The target is an HTH domain-containing protein from Enterobacterales, possibly just one domain of it.

Target sequence: MASRRKSELEQMVIEVLKRSKEPLSLLKITEKIIEVAPSLLRGATPSNSLYSIIYKREKRREADGDAAVFLRLNKGRLVYYTLADKKK

Starting minibinder: ELEEEEEEEEDEEEDEEEEEDLLEIIAAMERHFEEMRRLARSRLELRLIESALRAVERARRQGRSSRVILNIFGAALTRVERLLERSES

Co-folded model of the target and the binder:
Amino acid sequence: MASRRKSELEQMVIEVLKRSKEPLSLLKITEKIIEVAPSLLRGATPSNSLYSIIYKREKRREADGDAAVFLRLNKGRLVYYTLADKKK
Amino acid sequence: ELEEEEEEEEDEEEDEEEEEDLLEIIAAMERHFEEMRRLARSRLELRLIESALRAVERARRQGRSSRVILNIFGAALTRVERLLERSES
């Protein structure tokens, strides 16, 4: 149940970032997911769910020797995310 | 109903994060808040950031769980990001 939901959440983050031509903050990613699939983000702090899934999946990929999927960017006062396979 | 809206205990689901993972996520959040503090441009920004850091320090002193600490950071991050979004629009 929750594992399937977490997999769908990560895929939705990927789709949101794929559609975006620019890196997005957690707040923006959260807003876009809530517009399309609010059931994937439940609870009082949906940004925590995004932060957690991105961190855990990247950590698992690193441990398995797999390539990163997300790239975290510090741009001024906010942290932004984009897909790692974009060349920019 | 048997379906849970919060968390389940029966399945081996990923909703139960290992303490080690939670501690690493908390450390990353703390570094993010410290950077936001260094770059803050308004008293309101700084107040929100420092209030969150103080609340985390209190929660640690009180022995609160790692999930409580992460929730403090998450709620504060949302407030800070909304504030910054308003000031940029």
């Amino acid at each position: 149940m929750a594992s399937r939901r977490k997999s769908e959440l990560e895929q939705m983050v990927i789709e949101v970032l794929k559609r975006s031509k620019e890196p997005l903050s957690l707040l923006k990613i959260t807003e876009k997911i809530i517009e399309v699939a609010p059931s994937l983000l439940r609870g009082a702090t949906p940004s925590n769910s995004l932060y957690s899934i991105i961190y855990k999946r990247e950590k698992r990929r690193e441990a398995d020797g797999d390539a990163a999927v997300f790239l975290r960017l510090n741009k001024g006062r906010l942290v932004y995310y984009t897909l790692a396979d974009k060349k920019k | 109903e048997l379906e849970e809206e919060e968390e389940e205990e029966e399945d081996e689901e990923e909703d139960e994060e290992e303490e080690e993972d939670l501690l690493e996520i908390i450390a990353a959040m703390e570094r993010h808040f410290e950077e936001m503090r260094r770059l803050a441009r308004s008293r309101l920004e700084l107040r929100l950031i420092e209030s969150a850091l103080r609340a985390v320090e209190r929660a640690r002193r009180q022995g609160r769980s790692s999930r409580v600490i992460l929730n403090i950071f998450g709620a504060a991050l949302t407030r800070v990001e909304r504030l910054l979004e308003r000031s940029e629009s």

Every structure and outcome here is a computer prediction, with nothing measured in a lab.

Is binding lower or higher after changing the binder's glutamate 13 to aspartate and leucine 77 to lysine?

Prediction: Neither; essentially the same. Position 13 has no steady target contact either way, and position 77 goes from grazing target Leu26 to grazing Tyr51 too. The binder shifts, and its Asn71 loses a hydrogen bond to target Asn48. The starting design remains the incumbent.

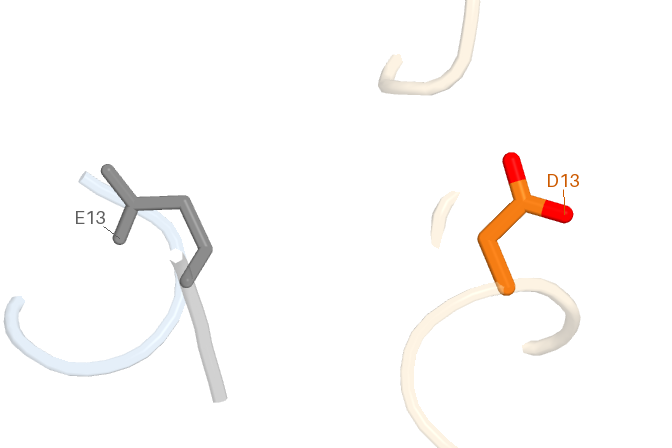
Glutamate 13 to aspartate, old side chain gray and new orange; target residues, otherwise blue, are too distant to draw. These views use one predicted model apiece and draw its polar contacts as dashes; the text goes by what most predictions agree on, which may be fewer bonds.

Does changing glutamate 35 to arginine and leucine 70 to phenylalanine make this a weaker binder?

Prediction: Not weaker; stronger, in fact. Glu35 had no steady partner, whereas Arg35 hydrogen-bonds to the backbone of target Gly76. Phe70 still rests against target Asn48, without leucine's backbone hydrogen bond, and a shift brings binder Glu85 against target Lys28. Either substitution could be responsible, and both are kept.

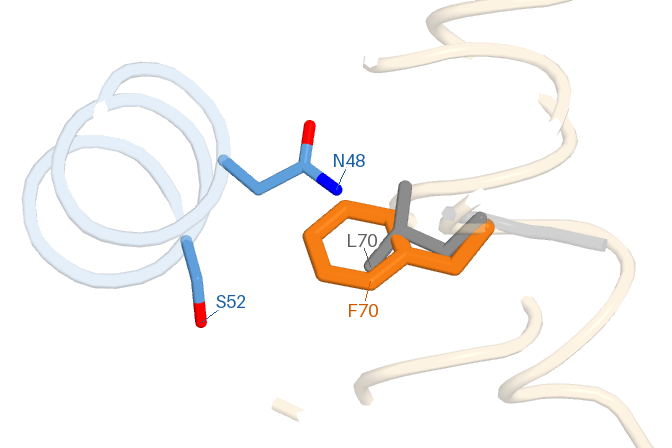
Leucine 70 to phenylalanine, beside target Asn48 and Ser52.

Does the histidine 32 to valine variant hold the target more tightly?

Prediction: Seemingly not; its grip loosens. His32, on the binder's first helix, lies against target Val79. Valine may be too short or too nonpolar for this spot, though the variant cannot be placed reliably enough to tell. Histidine stays.

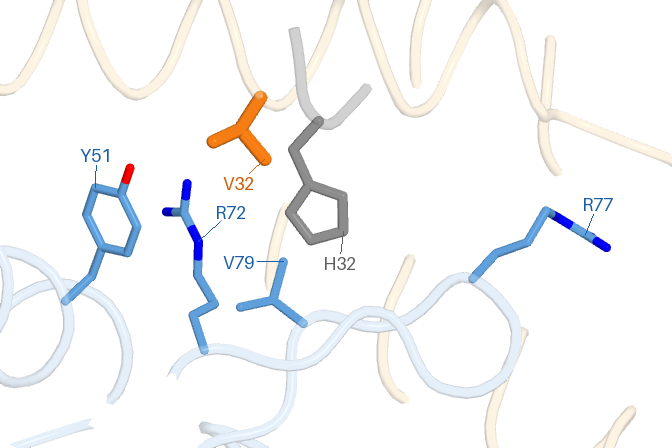
Histidine 32 to valine, with target Tyr51, Arg72, Arg77 and Val79.

Is binding increased, decreased or unchanged by isoleucine 25 to alanine plus methionine 29 to phenylalanine?

Prediction: Greatly decreased. In the incumbent, Ile25 covers target Tyr51, Ser52 and Tyr55, while Met29 also meets Tyr51. Alanine could leave a gap and phenylalanine could crowd its neighbors, but the new complex is too uncertain to show either. Both are dropped.

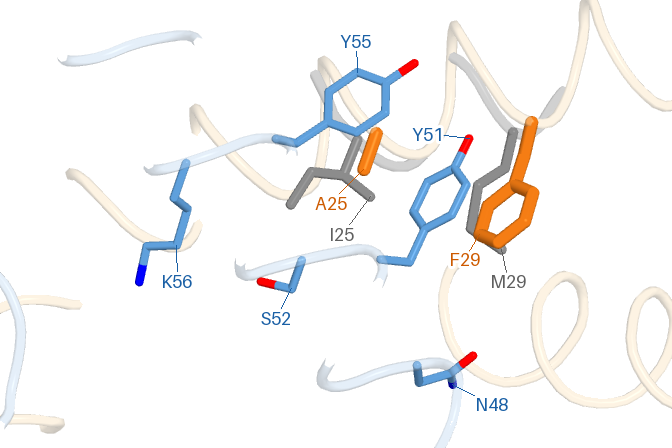
Isoleucine 25 to alanine and methionine 29 to phenylalanine, near target Tyr51, Ser52 and Tyr55.

How does isoleucine 25 to methionine stack up against the incumbent?

Prediction: Far ahead of it. Met25 touches the same target residues, Tyr51, Ser52 and Tyr55. Elsewhere, binder His32 gains a hydrogen bond to the backbone of target Arg77, and binder Phe70 reaches target Tyr51. A flexible, unbranched chain probably fits the tyrosines better, letting its neighbors settle. Met25 carries forward.

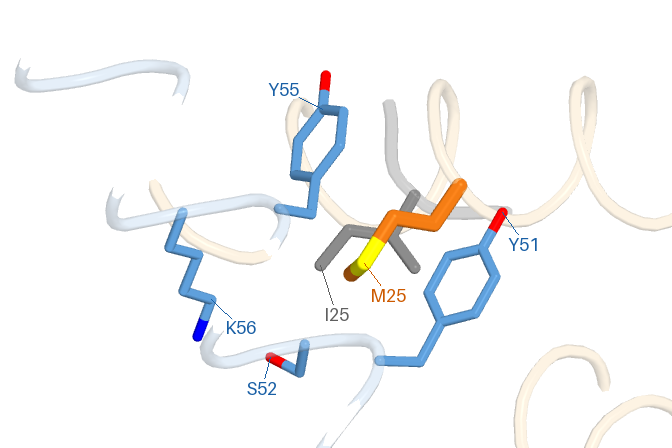
Isoleucine 25 to methionine, with target Tyr51, Ser52, Tyr55 and Lys56.

Would aspartate 21 to arginine, glutamate 81 to arginine and arginine 82 to isoleucine hurt how this binder sticks?

Prediction: Yes, they are expected to hurt badly. Position 21 loses its salt bridge to target Lys59, position 81 loses its hydrogen bond to the backbone of target Leu27, and position 82 now only skims that leucine. The binder also shifts, putting its Arg67 near target Lys56. Swapping acids for arginines plausibly suits this positive surface poorly. None is kept.

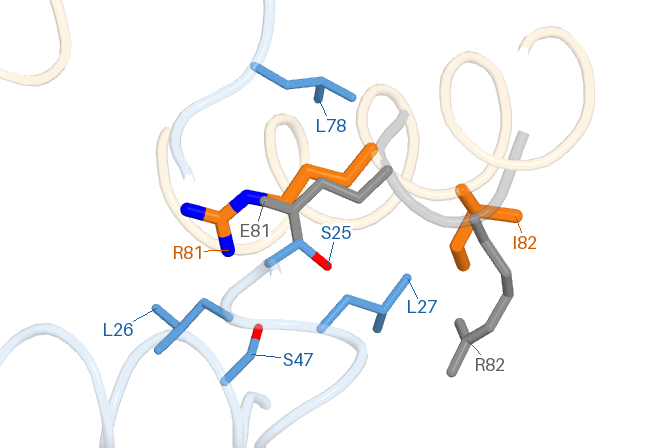
Glutamate 81 to arginine and arginine 82 to isoleucine, near target Leu26, Leu27 and Leu78.

Is binding lower or higher after glutamate 18 to glutamine, histidine 32 to isoleucine and glutamate 85 to aspartate?

Prediction: Lower. Ile32 still meets target Val79 but cannot make histidine's hydrogen bond to the Arg77 backbone. Binder position 85 trades a hydrogen bond with target Ser25 for a salt bridge with Lys28, and position 18 has no steady contact before or after. The lost hydrogen bonds may matter. The incumbent stands.

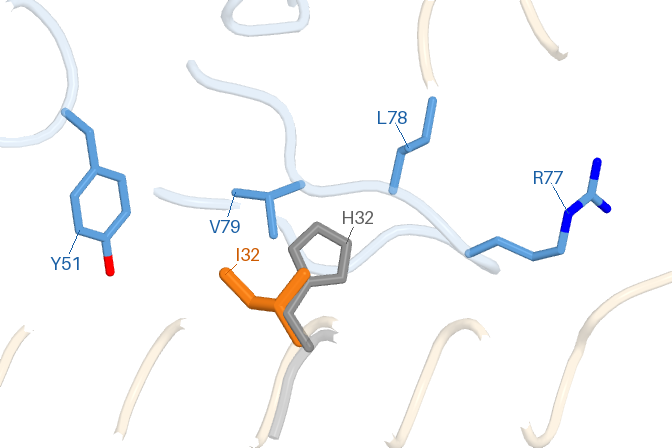
Histidine 32 to isoleucine, with target Tyr51, Arg77, Leu78 and Val79.

Do alanine 28 to methionine, leucine 84 to valine and glutamate 88 to aspartate make a weaker binder?

Prediction: No, a stronger one. Ala28 only brushed target Tyr51, while Met28 nestles against both Tyr51 and Tyr55. Val84 retains contact with target Arg77 and Leu78, and Asp88 turns a glancing touch into a salt bridge with Arg77. These gains may outweigh packing lost at binder Leu39 and Arg82 as the binder shifts. All three join the incumbent.

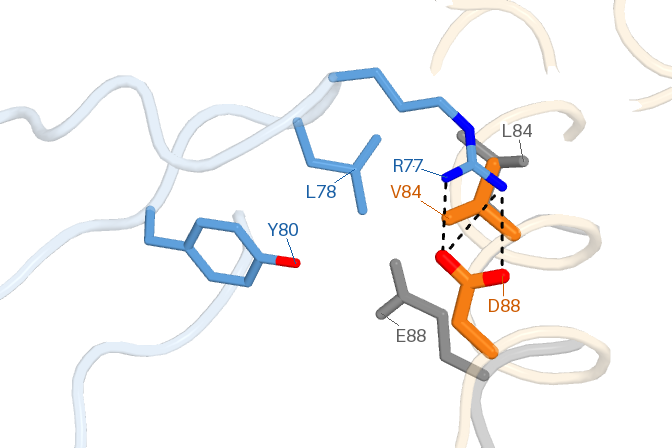
Leucine 84 to valine and glutamate 88 to aspartate, beside target Arg77, Leu78 and Tyr80.

Does the glutamate 3 to isoleucine variant hold on more tightly?

Prediction: Seemingly not; its grip stays similar. Neither side chain, near the start of the first helix, steadily touches the target here. Glutamate stays.

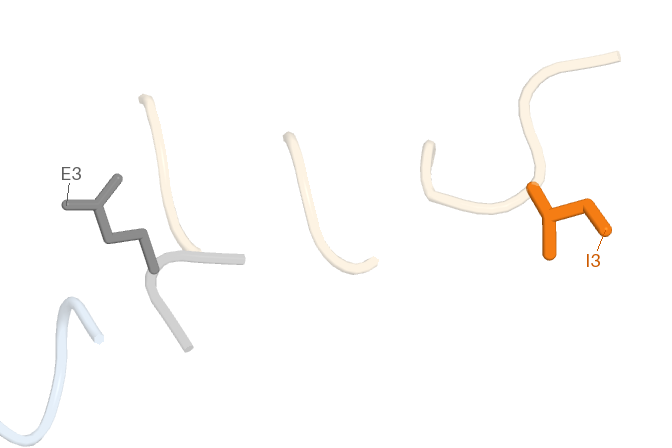
Glutamate 3 to isoleucine, with no target residue near enough to draw.

Is binding increased, decreased or unchanged by methionine 25 to tyrosine?

Prediction: Sharply decreased. Tyr25 keeps contact with target Tyr51 and hydrogen-bonds to Asn48, but leaves Ser52 and Tyr55. The binder's His32 hydrogen bond disappears, as does Phe70's contact with target Tyr51. The rigid ring seems too bulky here, so methionine remains.

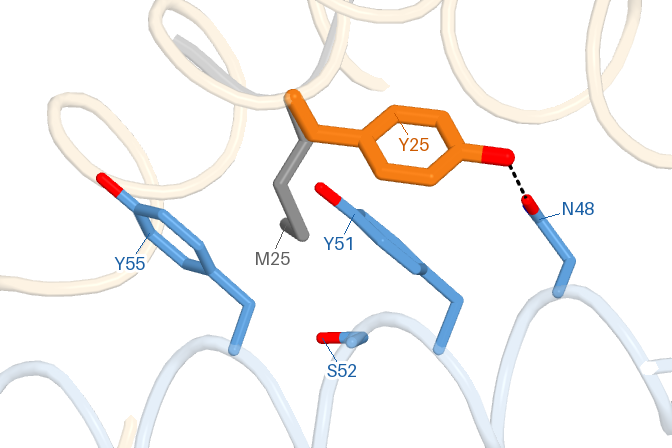
Methionine 25 to tyrosine, with target Asn48, Tyr51, Ser52 and Tyr55.

How does methionine 25 to valine stack up against the incumbent?

Prediction: Far behind it. Val25 reaches only target Tyr55, giving up Tyr51 and Ser52, and new packing by binder Leu77 and Arg82 does not compensate. The position apparently needs reach as well as hydrophobicity. Valine is discarded.

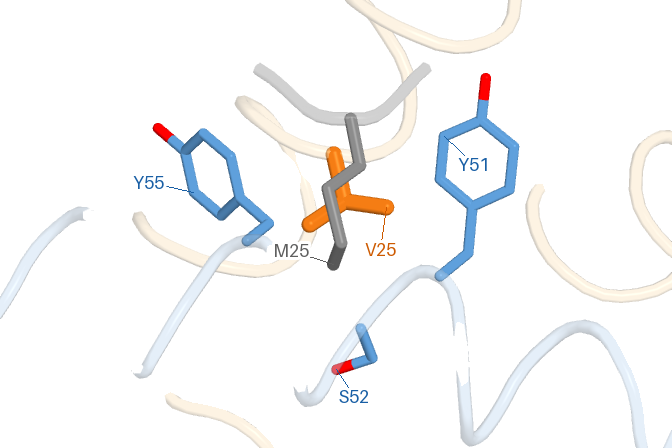
Methionine 25 to valine, with target Tyr51, Ser52 and Tyr55.

Would histidine 32 to phenylalanine, valine 84 to glutamine and serine 87 to glutamate hurt binding?

Prediction: Yes, a large loss is expected. Phe32 still touches target Val79 but lacks histidine's hydrogen bond. Gln84 keeps valine's partners, and Glu87 gains a salt bridge to target Arg77. Meanwhile binder Met28 leaves target Tyr51, and binder Glu85 leaves target Ser25 and Lys28, so the damage may be spread out. The incumbent holds.

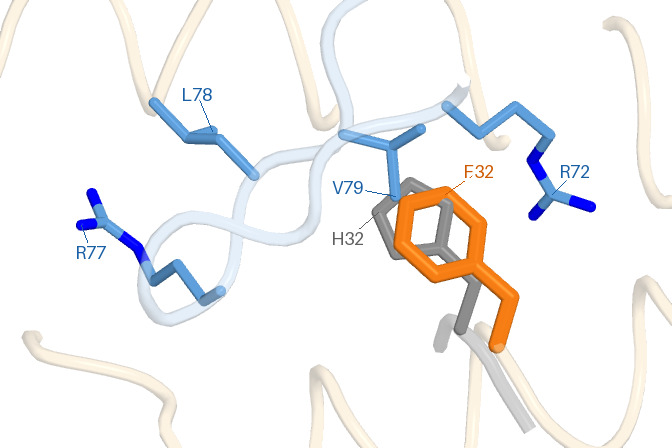
Histidine 32 to phenylalanine, with target Arg72, Arg77, Leu78 and Val79.

Is binding lower or higher after glutamate 5 to leucine?

Prediction: Neither; about the same. Position 5 has no lasting contact in either form. Binder Glu17 gains a hydrogen bond to target Ser52 while His32 loses its bond to the target backbone, suggesting that particular bond is not indispensable. The substitution is set aside.

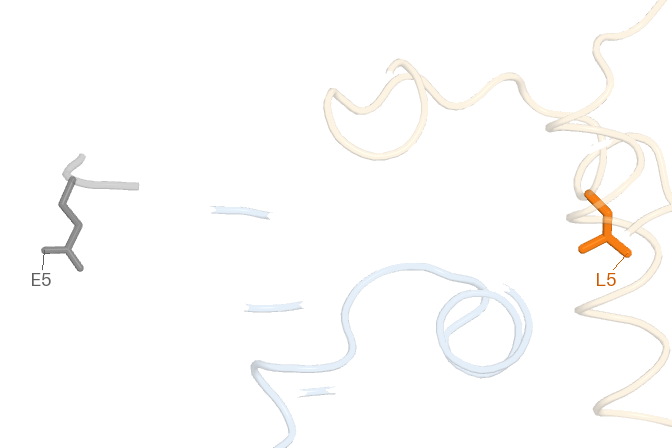
Glutamate 5 to leucine, with no target residue close enough to show.

Do glutamate 45 to alanine and glycine 74 to aspartate make a weaker binder?

Prediction: Yes, a much weaker one. Alanine removes the second-helix acid that paired with target Arg77. Gly74 sat just within reach of target Asn48, where aspartate may lack room. With no trustworthy placement for the variant, both explanations are tentative. Neither substitution is kept.

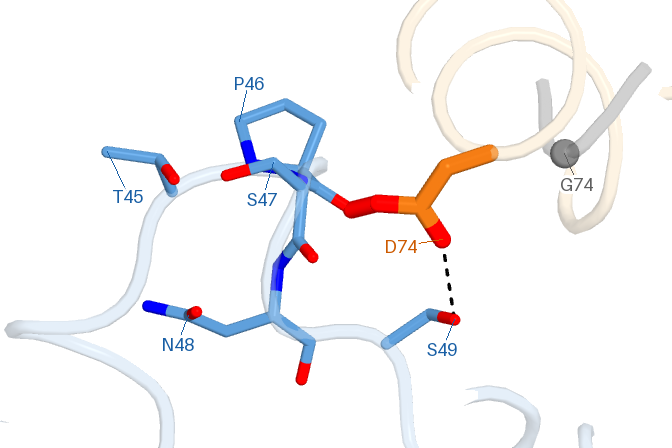
Glycine 74 to aspartate, beside target Thr45 through Ser49.

Does a variant with histidine 32 to glutamine, alanine 75 to tyrosine and serine 87 to glutamate hold on more tightly?

Prediction: Seemingly yes. Gln32 stays against target Val79 and hydrogen-bonds to Arg72 instead of the Arg77 backbone. Glu87 forms a salt bridge with target Arg77, which serine only grazed, while Tyr75 loses alanine's faint touch on target Thr45. The new polar contacts may help, though Glu87 also appeared in a losing step and no substitution is isolated. All three carry forward.

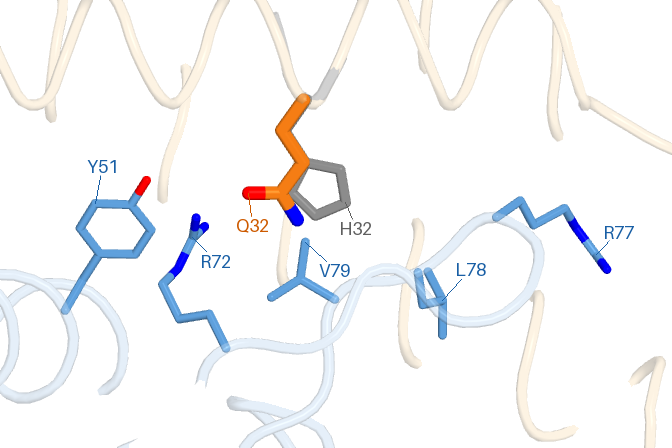
Histidine 32 to glutamine, with target Arg72, Arg77 and Val79.

Is binding increased, decreased or unchanged by glutamate 3 to isoleucine, leucine 39 to phenylalanine and asparagine 71 to methionine?

Prediction: Essentially unchanged. Ile3 loses the contact Glu3 now makes with target Met1, and Phe39 leans on target Arg77 as leucine did. Met71 gives up a hydrogen bond to target Asn48, which again seems dispensable. The incumbent stays.

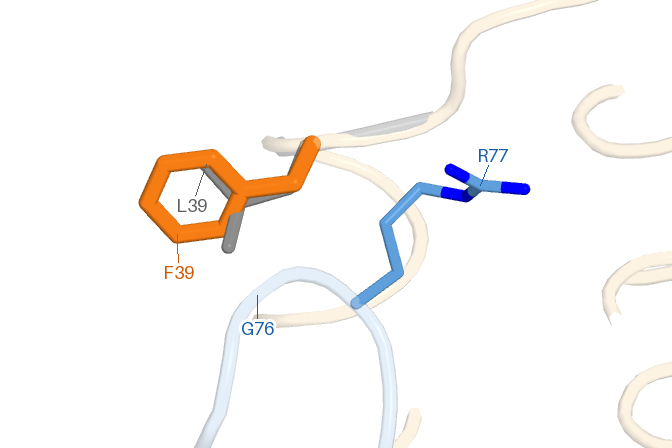
Leucine 39 to phenylalanine, beside target Gly76 and Arg77.

The best design overall, predicted to bind far better than the start, is: ELEEEEEEEEDEEEDEEEEEDLLEMIAMMERQFERMRRLARSRLELRLIESALRAVERARRQGRSSRVIFNIFGYALTRVERLVEREDS

It carries Met25, Met28, Gln32, Arg35, Phe70, Tyr75, Val84, Glu87 and Asp88.

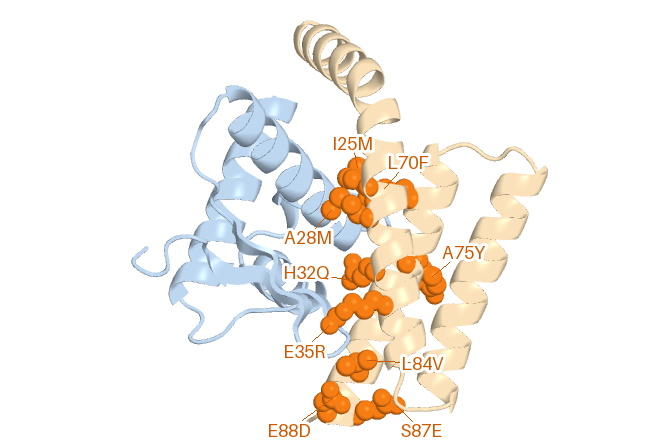
The final complex, target pale blue and binder pale orange, with side chains that differ from the start as orange spheres.

The predictions favor flexible hydrophobic side chains against target Tyr51 and Tyr55, supplied by methionines at binder positions 25, 28 and 29, with Phe70 alongside. Met25 has the clearest support, far outperforming isoleucine, valine and tyrosine. Position 32 appears to suit histidine or glutamine, which can hydrogen-bond while resting on target Val79, and binder Arg35 reaches the target backbone nearby.

Around that patch, the predictions favor acids: binder Glu14 facing target Lys6, Asp21 facing Lys59, and Glu45, Glu87 and Asp88 surrounding Arg77. Binder Glu81 and Glu85 add hydrogen bonds to the target's Leu27 backbone and Ser25. Much of this rests on combined substitutions or modelled contacts alone. The predictions argue against short or aromatic residues at 25, purely hydrophobic ones at 32 and, less certainly, removing the acids at 21, 45 and 81 or putting aspartate at 74.